Changing a nanobody against a UpxY family transcription antiterminator

The target was a UpxY family transcription antiterminator from Membranihabitans: MALLDDKKHWYAVRTRNRSEKWVVQQLHDKDVEAWIPLKWSIKKYPGRTRKTQIPLIYGYVFVFIDQREYVKVLEAEGVFEFVRFNQQIPTIPADQIELLKYITGENQTMKVQMTDSVMERGDQVEIIGGELTGMSGELVEFKGKHRVLMRMENVGISFFIEVPKEKLRKKK

The starting nanobody, numbered sequentially along its chain, was: QVQLVESGGGLVRTGGSLRLSCAASGSNLKIDTVKWYRQAPGLQREWIATIFSSGSTQYASSVEGRFTGSRENEETVYLYLNNLEPEDTAVYYCEVRFYGSDRRYWGQGTQVTVSS

Folding the sequences together gives this model.
């Protein structure tokens, strides 16, 4: 039973791993807005280099839908289910999607990673320099690098942005 | 009655630019999704762009980087055609789906002609 709004919102769906691009295409063919964050993957072979775009996180596709499109999403081959939180299908704030599109887009000046692993809470920080000045998140240290974690709490996905230490300021 | 009107076509030289518009009238319906197609004489209609309700866009590889879609408002969508080449010559059509409906509507097309 879907309890979606009559107004369109962003949601996350679980998909078969490595089917994310295909799911997005199927949804686009059904006139359903769908999107996934991509990153460049560079493979070097003797005498040539291959660049392809691969999902930043496997098994997830984001959809911008209302109640009338709920069934169309589930009909796409490779879609398992909507992501649920507390037995409800949560919305994703549009500004989180727009931020993710920005940091993973053509500029790709940021080193970004995504995960659905649970991360310990870190100190709250604000970015005070560069393209993301004013963004807030949690400071984490991972393999000797300072990163700002943004949690998409409603869907259990987080992303990391590598930010130089000098461009961070503690909040509180 | 719902009417879709494409406009903005015309004659331009190679390397030129045009702005096409797709406007809905005759109802209080709001545009959900717009697809742009083009058809050159003797060829099948070709999908070239989709503008979703959020403003997000998708493009055919033949036009990516040169064409840009955007939403003006809930009744009007634009397609910017840049760096035009003679092979872009075609009648350009918009296909619209409105909020709350799966029915698709077509405009009558606008001619784009690119000269050498």
């Amino acid at each position: 039973m879907a309890l979606l709004d009559d107004k369109k919102h962003w949601y996350a769906v679980r998909t078969r791993n490595r089917s994310e691009k295909w799911v997005v295409q199927q949804l686009h063919d059904k006139d359903v807005e769908a999107w996934i964050p991509l990153k460049w993957s560079i493979k070097k072979y003797p005498g040539r280099t291959r660049k392809t775009q691969i999902p930043l996180i496997y098994g997830y596709v984001f959809v911008f839908i209302d109640q009338r499109e709920y069934v169309k999403v589930l009909e796409a081959e490779g879609v398992f289910e909507f992501v649920r939180f507390n037995q409800q299908i949560p919305t994703i704030p549009a500004d989180q999607i727009e931020l993710l599109k920005y940091i993973t887009g053509e500029n790709q000046t940021m080193k970004v990673q995504m995960t659905d692993s649970v991360m310990e809470r870190g100190d709250q920080v604000e970015i005070i320099g560069g393209e993301l000045t004013g963004m807030s998140g949690e400071l984490v240290e991972f393999k000797g690098k300072h990163r700002v974690l943004m949690r998409m709490e409603n869907v259990g996905i987080s992303f990391f942005i590598e930010v130089p230490k000098e461009k961070l300021r503690k909040k509180k | 009655q719902v009417q879709l009107v494409e406009s903005g076509g015309g004659l331009v030289r190679t390397g030129g630019s045009l702005r096409l518009s797709c406007a809905a009238s005759g109802s209080n319906l709001k545009i959900d999704t717009v697809k742009w197609y083009r058809q050159a004489p003797g060829l099948q209609r070709e999908w070239i762009a989709t503008i979703f309700s959020s403003g997000s866009t998708q493009y055919a590889s033949s036009v990516e980087g040169r064409f840009t879609g955007s939403r003006e408002n809930e009744e009007t969508v634009y397609l910017y055609l840049n760096n035009l080449e003679p092979e872009d010559t075609a009648v350009y059509y918009c296909e619209v789906r409105f909020y709350g409906s799966d029915r698709r509507y077509w405009g009558q097309g606008t001619q784009v002609t690119v000269s050498s």

All structures and outcomes here were computed, and none was tested by experiment.

The first mutant changed the binder's glutamine 58 to phenylalanine, which was predicted to make it stickier toward the target. In the CDR2 loop, the glutamine had rested against target His28. The aromatic ring kept that contact and also reached target Trp35, probably burying more nonpolar surface. This became the working design.

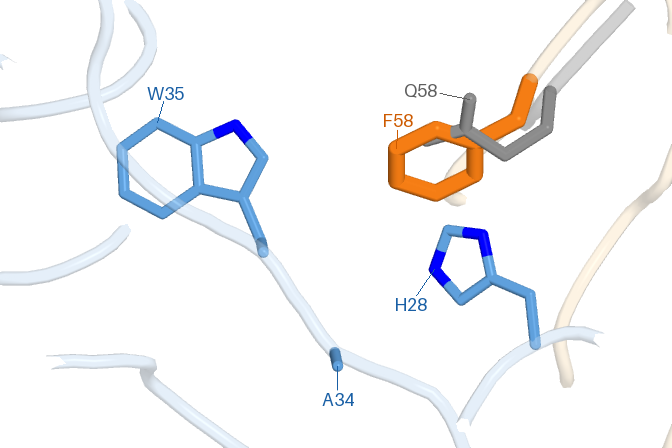
Glutamine 58 to phenylalanine beside target His28 and Trp35, with the old side chain gray, the new one orange and target residues blue. The close-ups each come from a single predicted structure, whose polar contacts are dashed; only those that persist from model to model count as bonds in the text.

Following the changes of phenylalanine 52 to serine, serine 56 to asparagine and glycine 100 to glutamate, predicted binding was far weaker. Binder Phe52 had covered target His28, Asp31, Val32 and Glu33, while Ser56 had hydrogen-bonded to target Glu33 and Lys101. The mutant could not be placed reliably and was dropped. Losing the ring was a plausible cause, though not an isolated one.

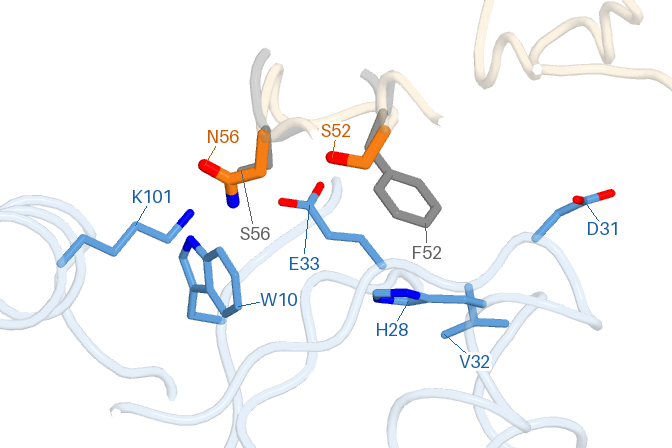
Phenylalanine 52 to serine and serine 56 to asparagine, overlaid on the earlier pose near target His28, Glu33 and Lys101.

Had threonine 33 to glutamine, serine 54 to lysine and phenylalanine 58 to methionine been adopted, the expected hold on the target would have been much looser. Binder Ser54 had hydrogen-bonded to target Glu33, and Phe58 had met target His28 and Trp35. With no dependable structure, the damage could not be traced to one change.

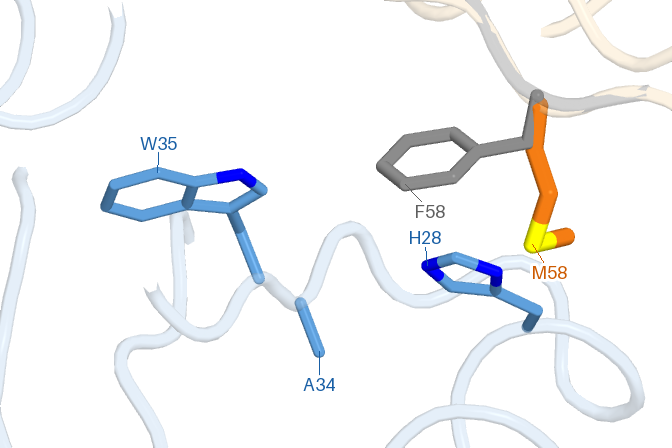
Phenylalanine 58 to methionine, overlaid on the earlier pose near target His28 and Trp35.

Changing phenylalanine 52 to arginine, serine 54 to proline and arginine 104 to lysine rendered the modelled binder far less sticky. This removed the Phe52 ring, constrained the CDR2 backbone and replaced an arginine salt-bridged to target Asp31. Any of these might explain why no convincing complex emerged.

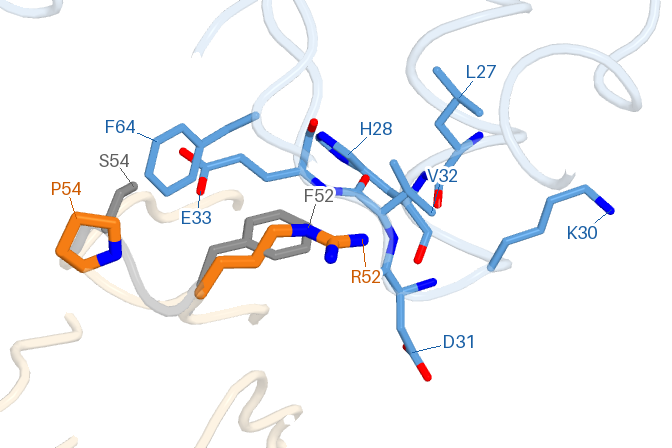
Phenylalanine 52 to arginine and serine 54 to proline, overlaid on the earlier pose near target His28, Glu33 and Phe64.

After threonine 33 to valine, serine 56 to threonine and tyrosine 99 to leucine, the binder was predicted to bind more strongly. Its Thr56 kept the hydrogen bonds to target Glu33 and Lys101 and, a methyl group larger, also packed against Glu33. In CDR3, Leu99 settled against target Lys8, which the tyrosine had only grazed, while binder position 33 still just brushed target Asp31. The changes shared the credit, and this became the working design despite losing a salt bridge from binder Asp102 to target Lys72.

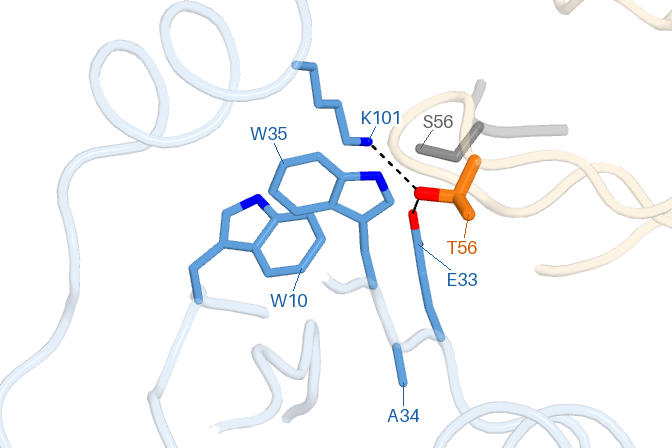
Serine 56 to threonine beside target Glu33 and Lys101.

Had serine 54 to aspartate been kept, the target would have been held far more weakly, according to the prediction. The serine had hydrogen-bonded to target Glu33 and lain against target Phe64, whereas the mutant had no trustworthy placement. A carboxylate here was probably repelled by Glu33 and costly to bury beside a ring.

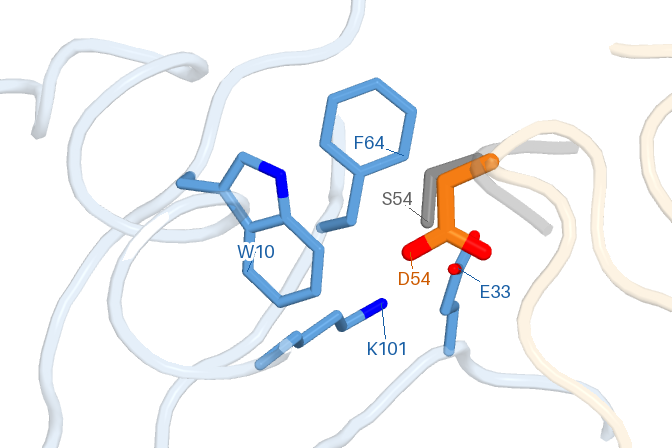
Serine 54 to aspartate, overlaid on the earlier pose near target Glu33 and Phe64.

Changing serine 53 to alanine left the modelled binder about as sticky as before. The alanine gave up a side-chain hydrogen bond to target Glu33, kept the backbone one and touched target Phe64. The hydroxyl therefore seemed dispensable, but the working design stayed as it was.

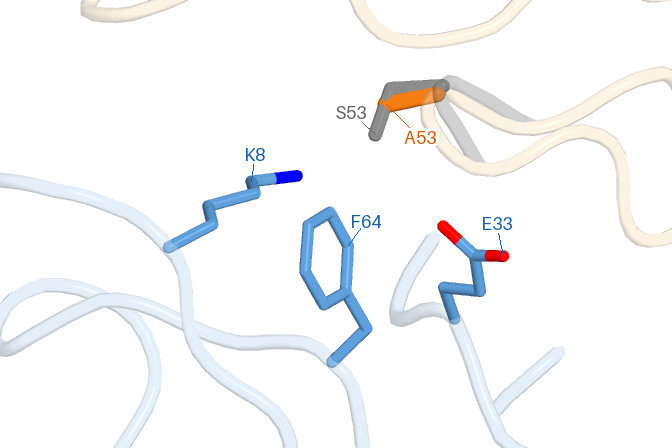
Serine 53 to alanine beside target Lys8, Glu33 and Phe64.

Following threonine 50 to proline, glycine 55 to asparagine and phenylalanine 58 to leucine, computed binding was much weaker. Proline could not supply the threonine's hydrogen bond to target His28, and binder Asn55 found no lasting partner. The whole binder shifted, with its Leu58 leaving target His28 for Lys21 and its Asp32 losing a salt bridge to target Lys8. Together the changes appeared to loosen the grip around His28, and they were discarded.

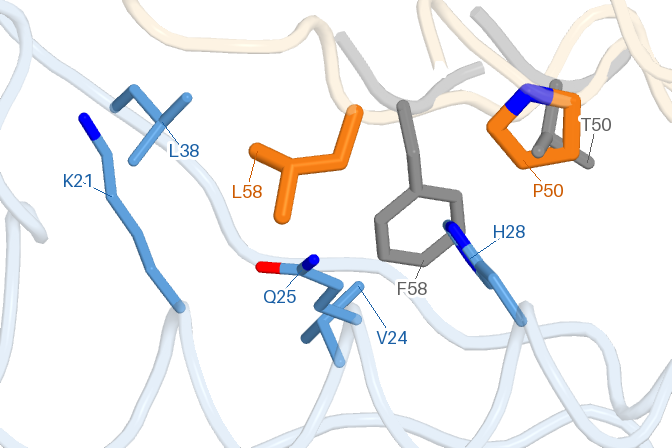
Phenylalanine 58 to leucine and threonine 50 to proline near target Lys21, Val24 and His28, with the old binder overlaid on the new pose.

Had leucine 99 to isoleucine been adopted, the predicted hold would have been about equally tight. The isoleucine lost the leucine's packing against target Lys8, while binder Asp102 gained a salt bridge to target Arg68. Either these balanced or neither mattered much, and leucine stayed.

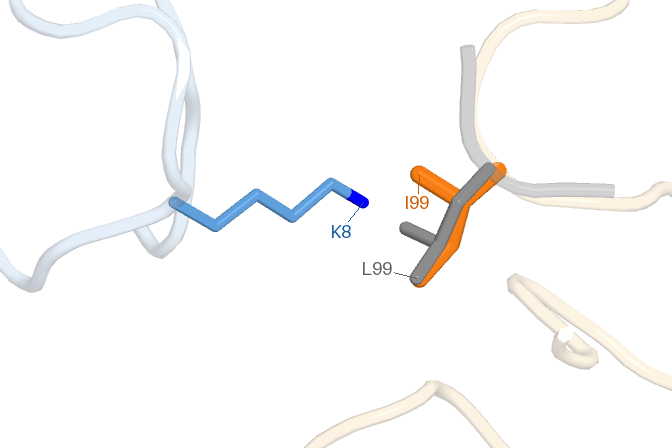
Leucine 99 to isoleucine beside target Lys8.

Changing phenylalanine 52 to leucine was predicted to make the binder far less sticky. The ring had spanned target His28, Asp31, Val32 and Glu33, and without it no reliable arrangement was found. Because this change came alone, it suggested that hydrophobicity was not enough and that the site needed phenylalanine's particular size and flat shape.

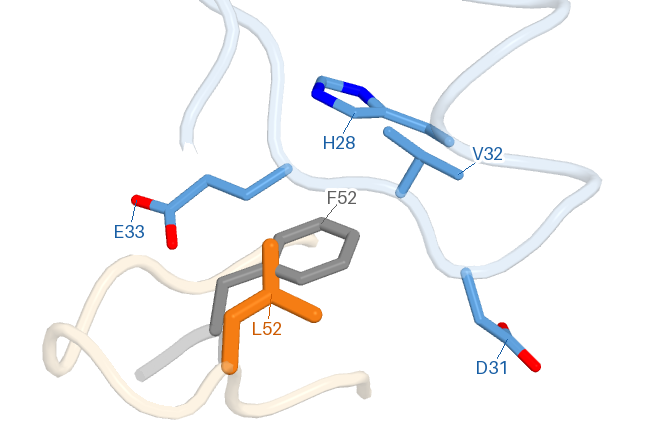
Phenylalanine 52 to leucine beside target His28, Asp31, Val32 and Glu33.

Following valine 34 to alanine, serine 53 to alanine and serine 54 to tyrosine, modelled binding was stronger. Where Ser54 had met only target Glu33 and Phe64, the tyrosine lay against target Trp10, Phe64, Ala94 and Glu98. It kept the backbone hydrogen bond to Glu33 and traded the side-chain one for a bond to Glu98. Binder Gly55 gained a backbone bond to Glu33, although Thr56 lost its bond to target Lys101. Tyrosine was the likeliest contributor, since binder position 34 made no stable contact and Ala53 alone had been neutral, but it was not tested separately. All three changes entered the working design.

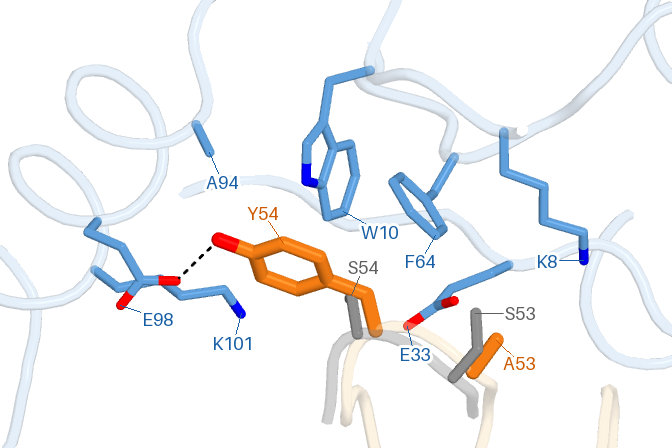
Serine 54 to tyrosine and serine 53 to alanine beside target Trp10, Glu33, Phe64 and Glu98.

Had tyrosine 54 to isoleucine been accepted, the expected hold would have been far weaker. Isoleucine still touched target Trp10 and Phe64 but fell short of Ala94 and Glu98, and binder Gly55 lost its bond to target Glu33. Nonpolar packing on the nearer residues apparently could not replace tyrosine's reach.

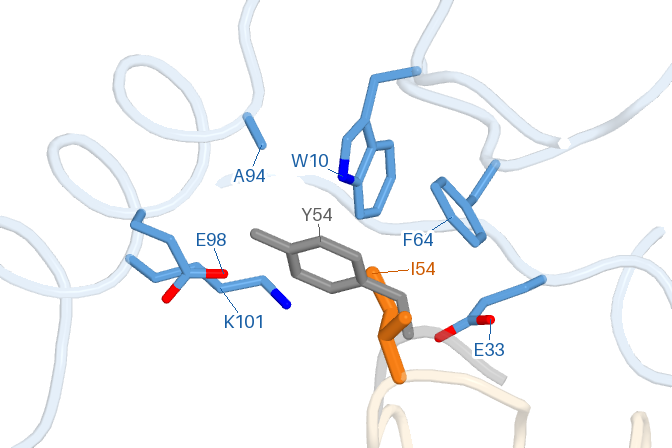
Tyrosine 54 to isoleucine beside target Trp10, Phe64, Ala94 and Glu98.

Changing tyrosine 54 to asparagine made the binder much less sticky in the prediction. The same contacts disappeared as with isoleucine, and a new backbone bond from binder Gly100 to target Arg68 did not compensate. With short polar and nonpolar side chains both faring badly, the long ring and its hydroxyl seemed to be what counted, and tyrosine stayed.

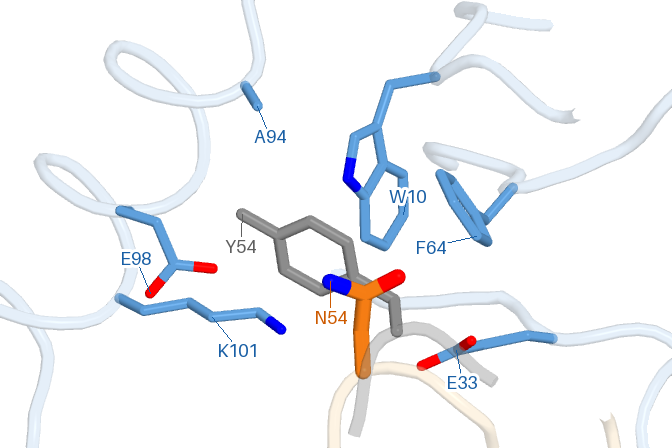
Tyrosine 54 to asparagine beside target Trp10, Phe64, Ala94 and Glu98.

After glycine 100 to glutamine, the binder was computed to bind about as strongly as before. The glycine had skimmed target Arg68, and the glutamine only brushed that residue and target Asp6. Binder Asp102 again gained a salt bridge to Arg68 without clear benefit, suggesting that this edge contributed little. The change was not kept.

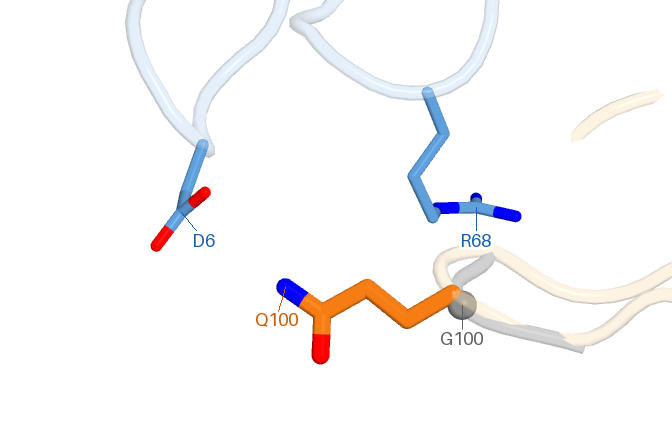
Glycine 100 to glutamine beside target Asp6 and Arg68.

Had aspartate 32 to glutamate, phenylalanine 52 to isoleucine and threonine 56 to isoleucine been adopted, the predicted hold would have been far looser. In CDR1, Asp32 had paired with target Lys8, while the hydroxyl of binder Thr56 had bonded to target Glu33. The mutant had no credible placement, echoing leucine at position 52, although the other changes may have contributed.

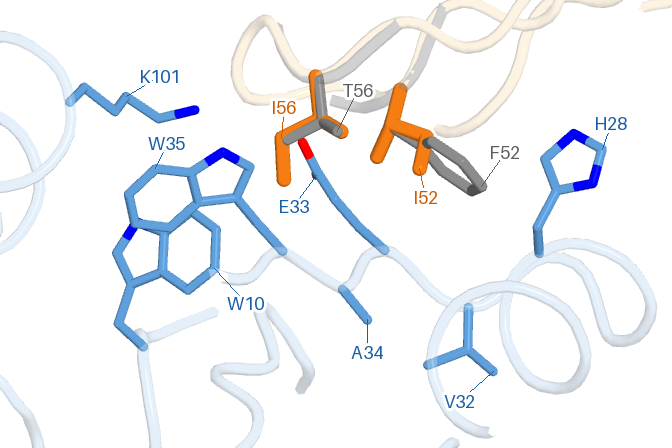
Phenylalanine 52 and threonine 56 each changed to isoleucine, overlaid on the earlier pose near target His28 and Glu33.

Changing aspartate 32 to glutamate, phenylalanine 52 to tyrosine and threonine 56 to alanine left the modelled binder far less sticky. Its position was uncertain even with a ring retained at 52. The added hydroxyl may have crowded the target around Asp31 and Val32, but the longer acid or the loss of threonine's bond to target Glu33 could equally have been responsible. The mutant was set aside.

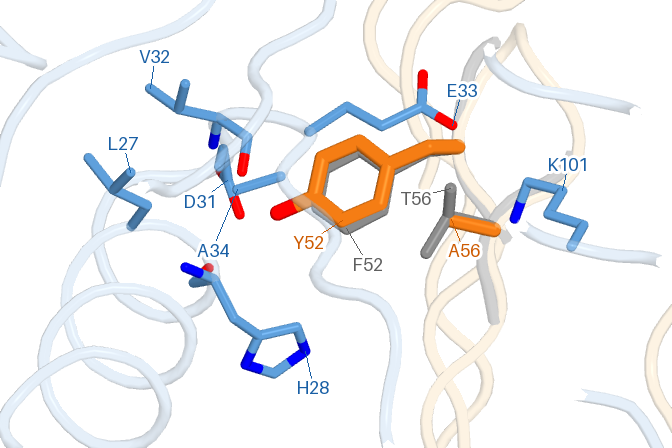
Phenylalanine 52 to tyrosine and threonine 56 to alanine, overlaid on the earlier pose near target His28, Asp31 and Glu33.

Following aspartate 32 to serine, glycine 55 to isoleucine and arginine 97 to threonine, predicted binding was much weaker. The old residues had supplied, respectively, a salt bridge to target Lys8, a backbone bond to target Glu33 and a bond to the backbone of target Asp31. A bulky replacement for glycine may also have distorted CDR2, but there was no dependable structure to settle the cause.

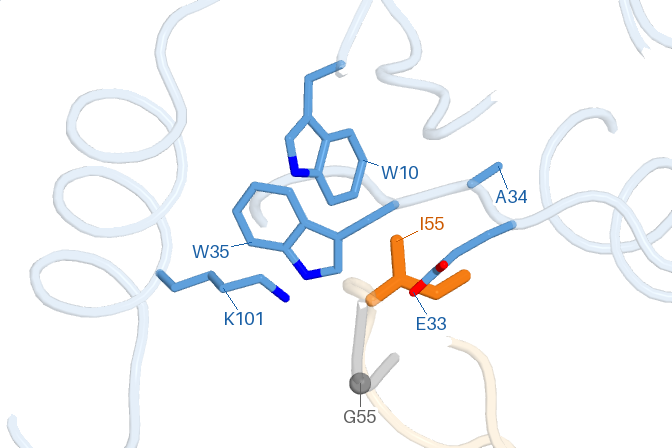
Glycine 55 to isoleucine, overlaid on the earlier pose near target Trp10 and Glu33.

The best design overall carried Val33, Ala34, Ala53, Tyr54, Thr56, Phe58 and Leu99, and was predicted to bind far better than the starting nanobody, with a confidently modelled interface: QVQLVESGGGLVRTGGSLRLSCAASGSNLKIDVAKWYRQAPGLQREWIATIFAYGTTFYASSVEGRFTGSRENEETVYLYLNNLEPEDTAVYYCEVRFLGSDRRYWGQGTQVTVSS

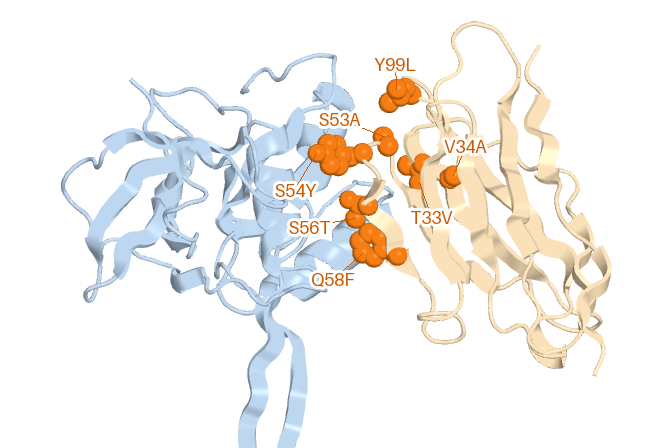
The final complex, with the target pale blue, the binder pale orange and side chains that differ from the start as orange spheres.

For this target, the predictions favored an interface carried mainly by CDR2. They preferred phenylalanine at binder position 52, across target His28 and Asp31 to Glu33, and tyrosine at 54, reaching past target Trp10 and Phe64 to Glu98. Phenylalanine also beat glutamine at 58, beside target His28. The best design kept Thr50 bonded to that histidine, and small residues at 53 and 55 and threonine at 56 bonded to target Glu33. Its Asp32 paired with target Lys8, and its Lys35 and Arg104 with target Asp31, though these pairs were never tested alone.

Binder positions 53, 99 and 100 tolerated the single changes tried. The predictions argued against replacing Phe52, even with another hydrophobic residue, against an acid at 54 next to target Glu33, and against exchanging Tyr54 for a shorter side chain.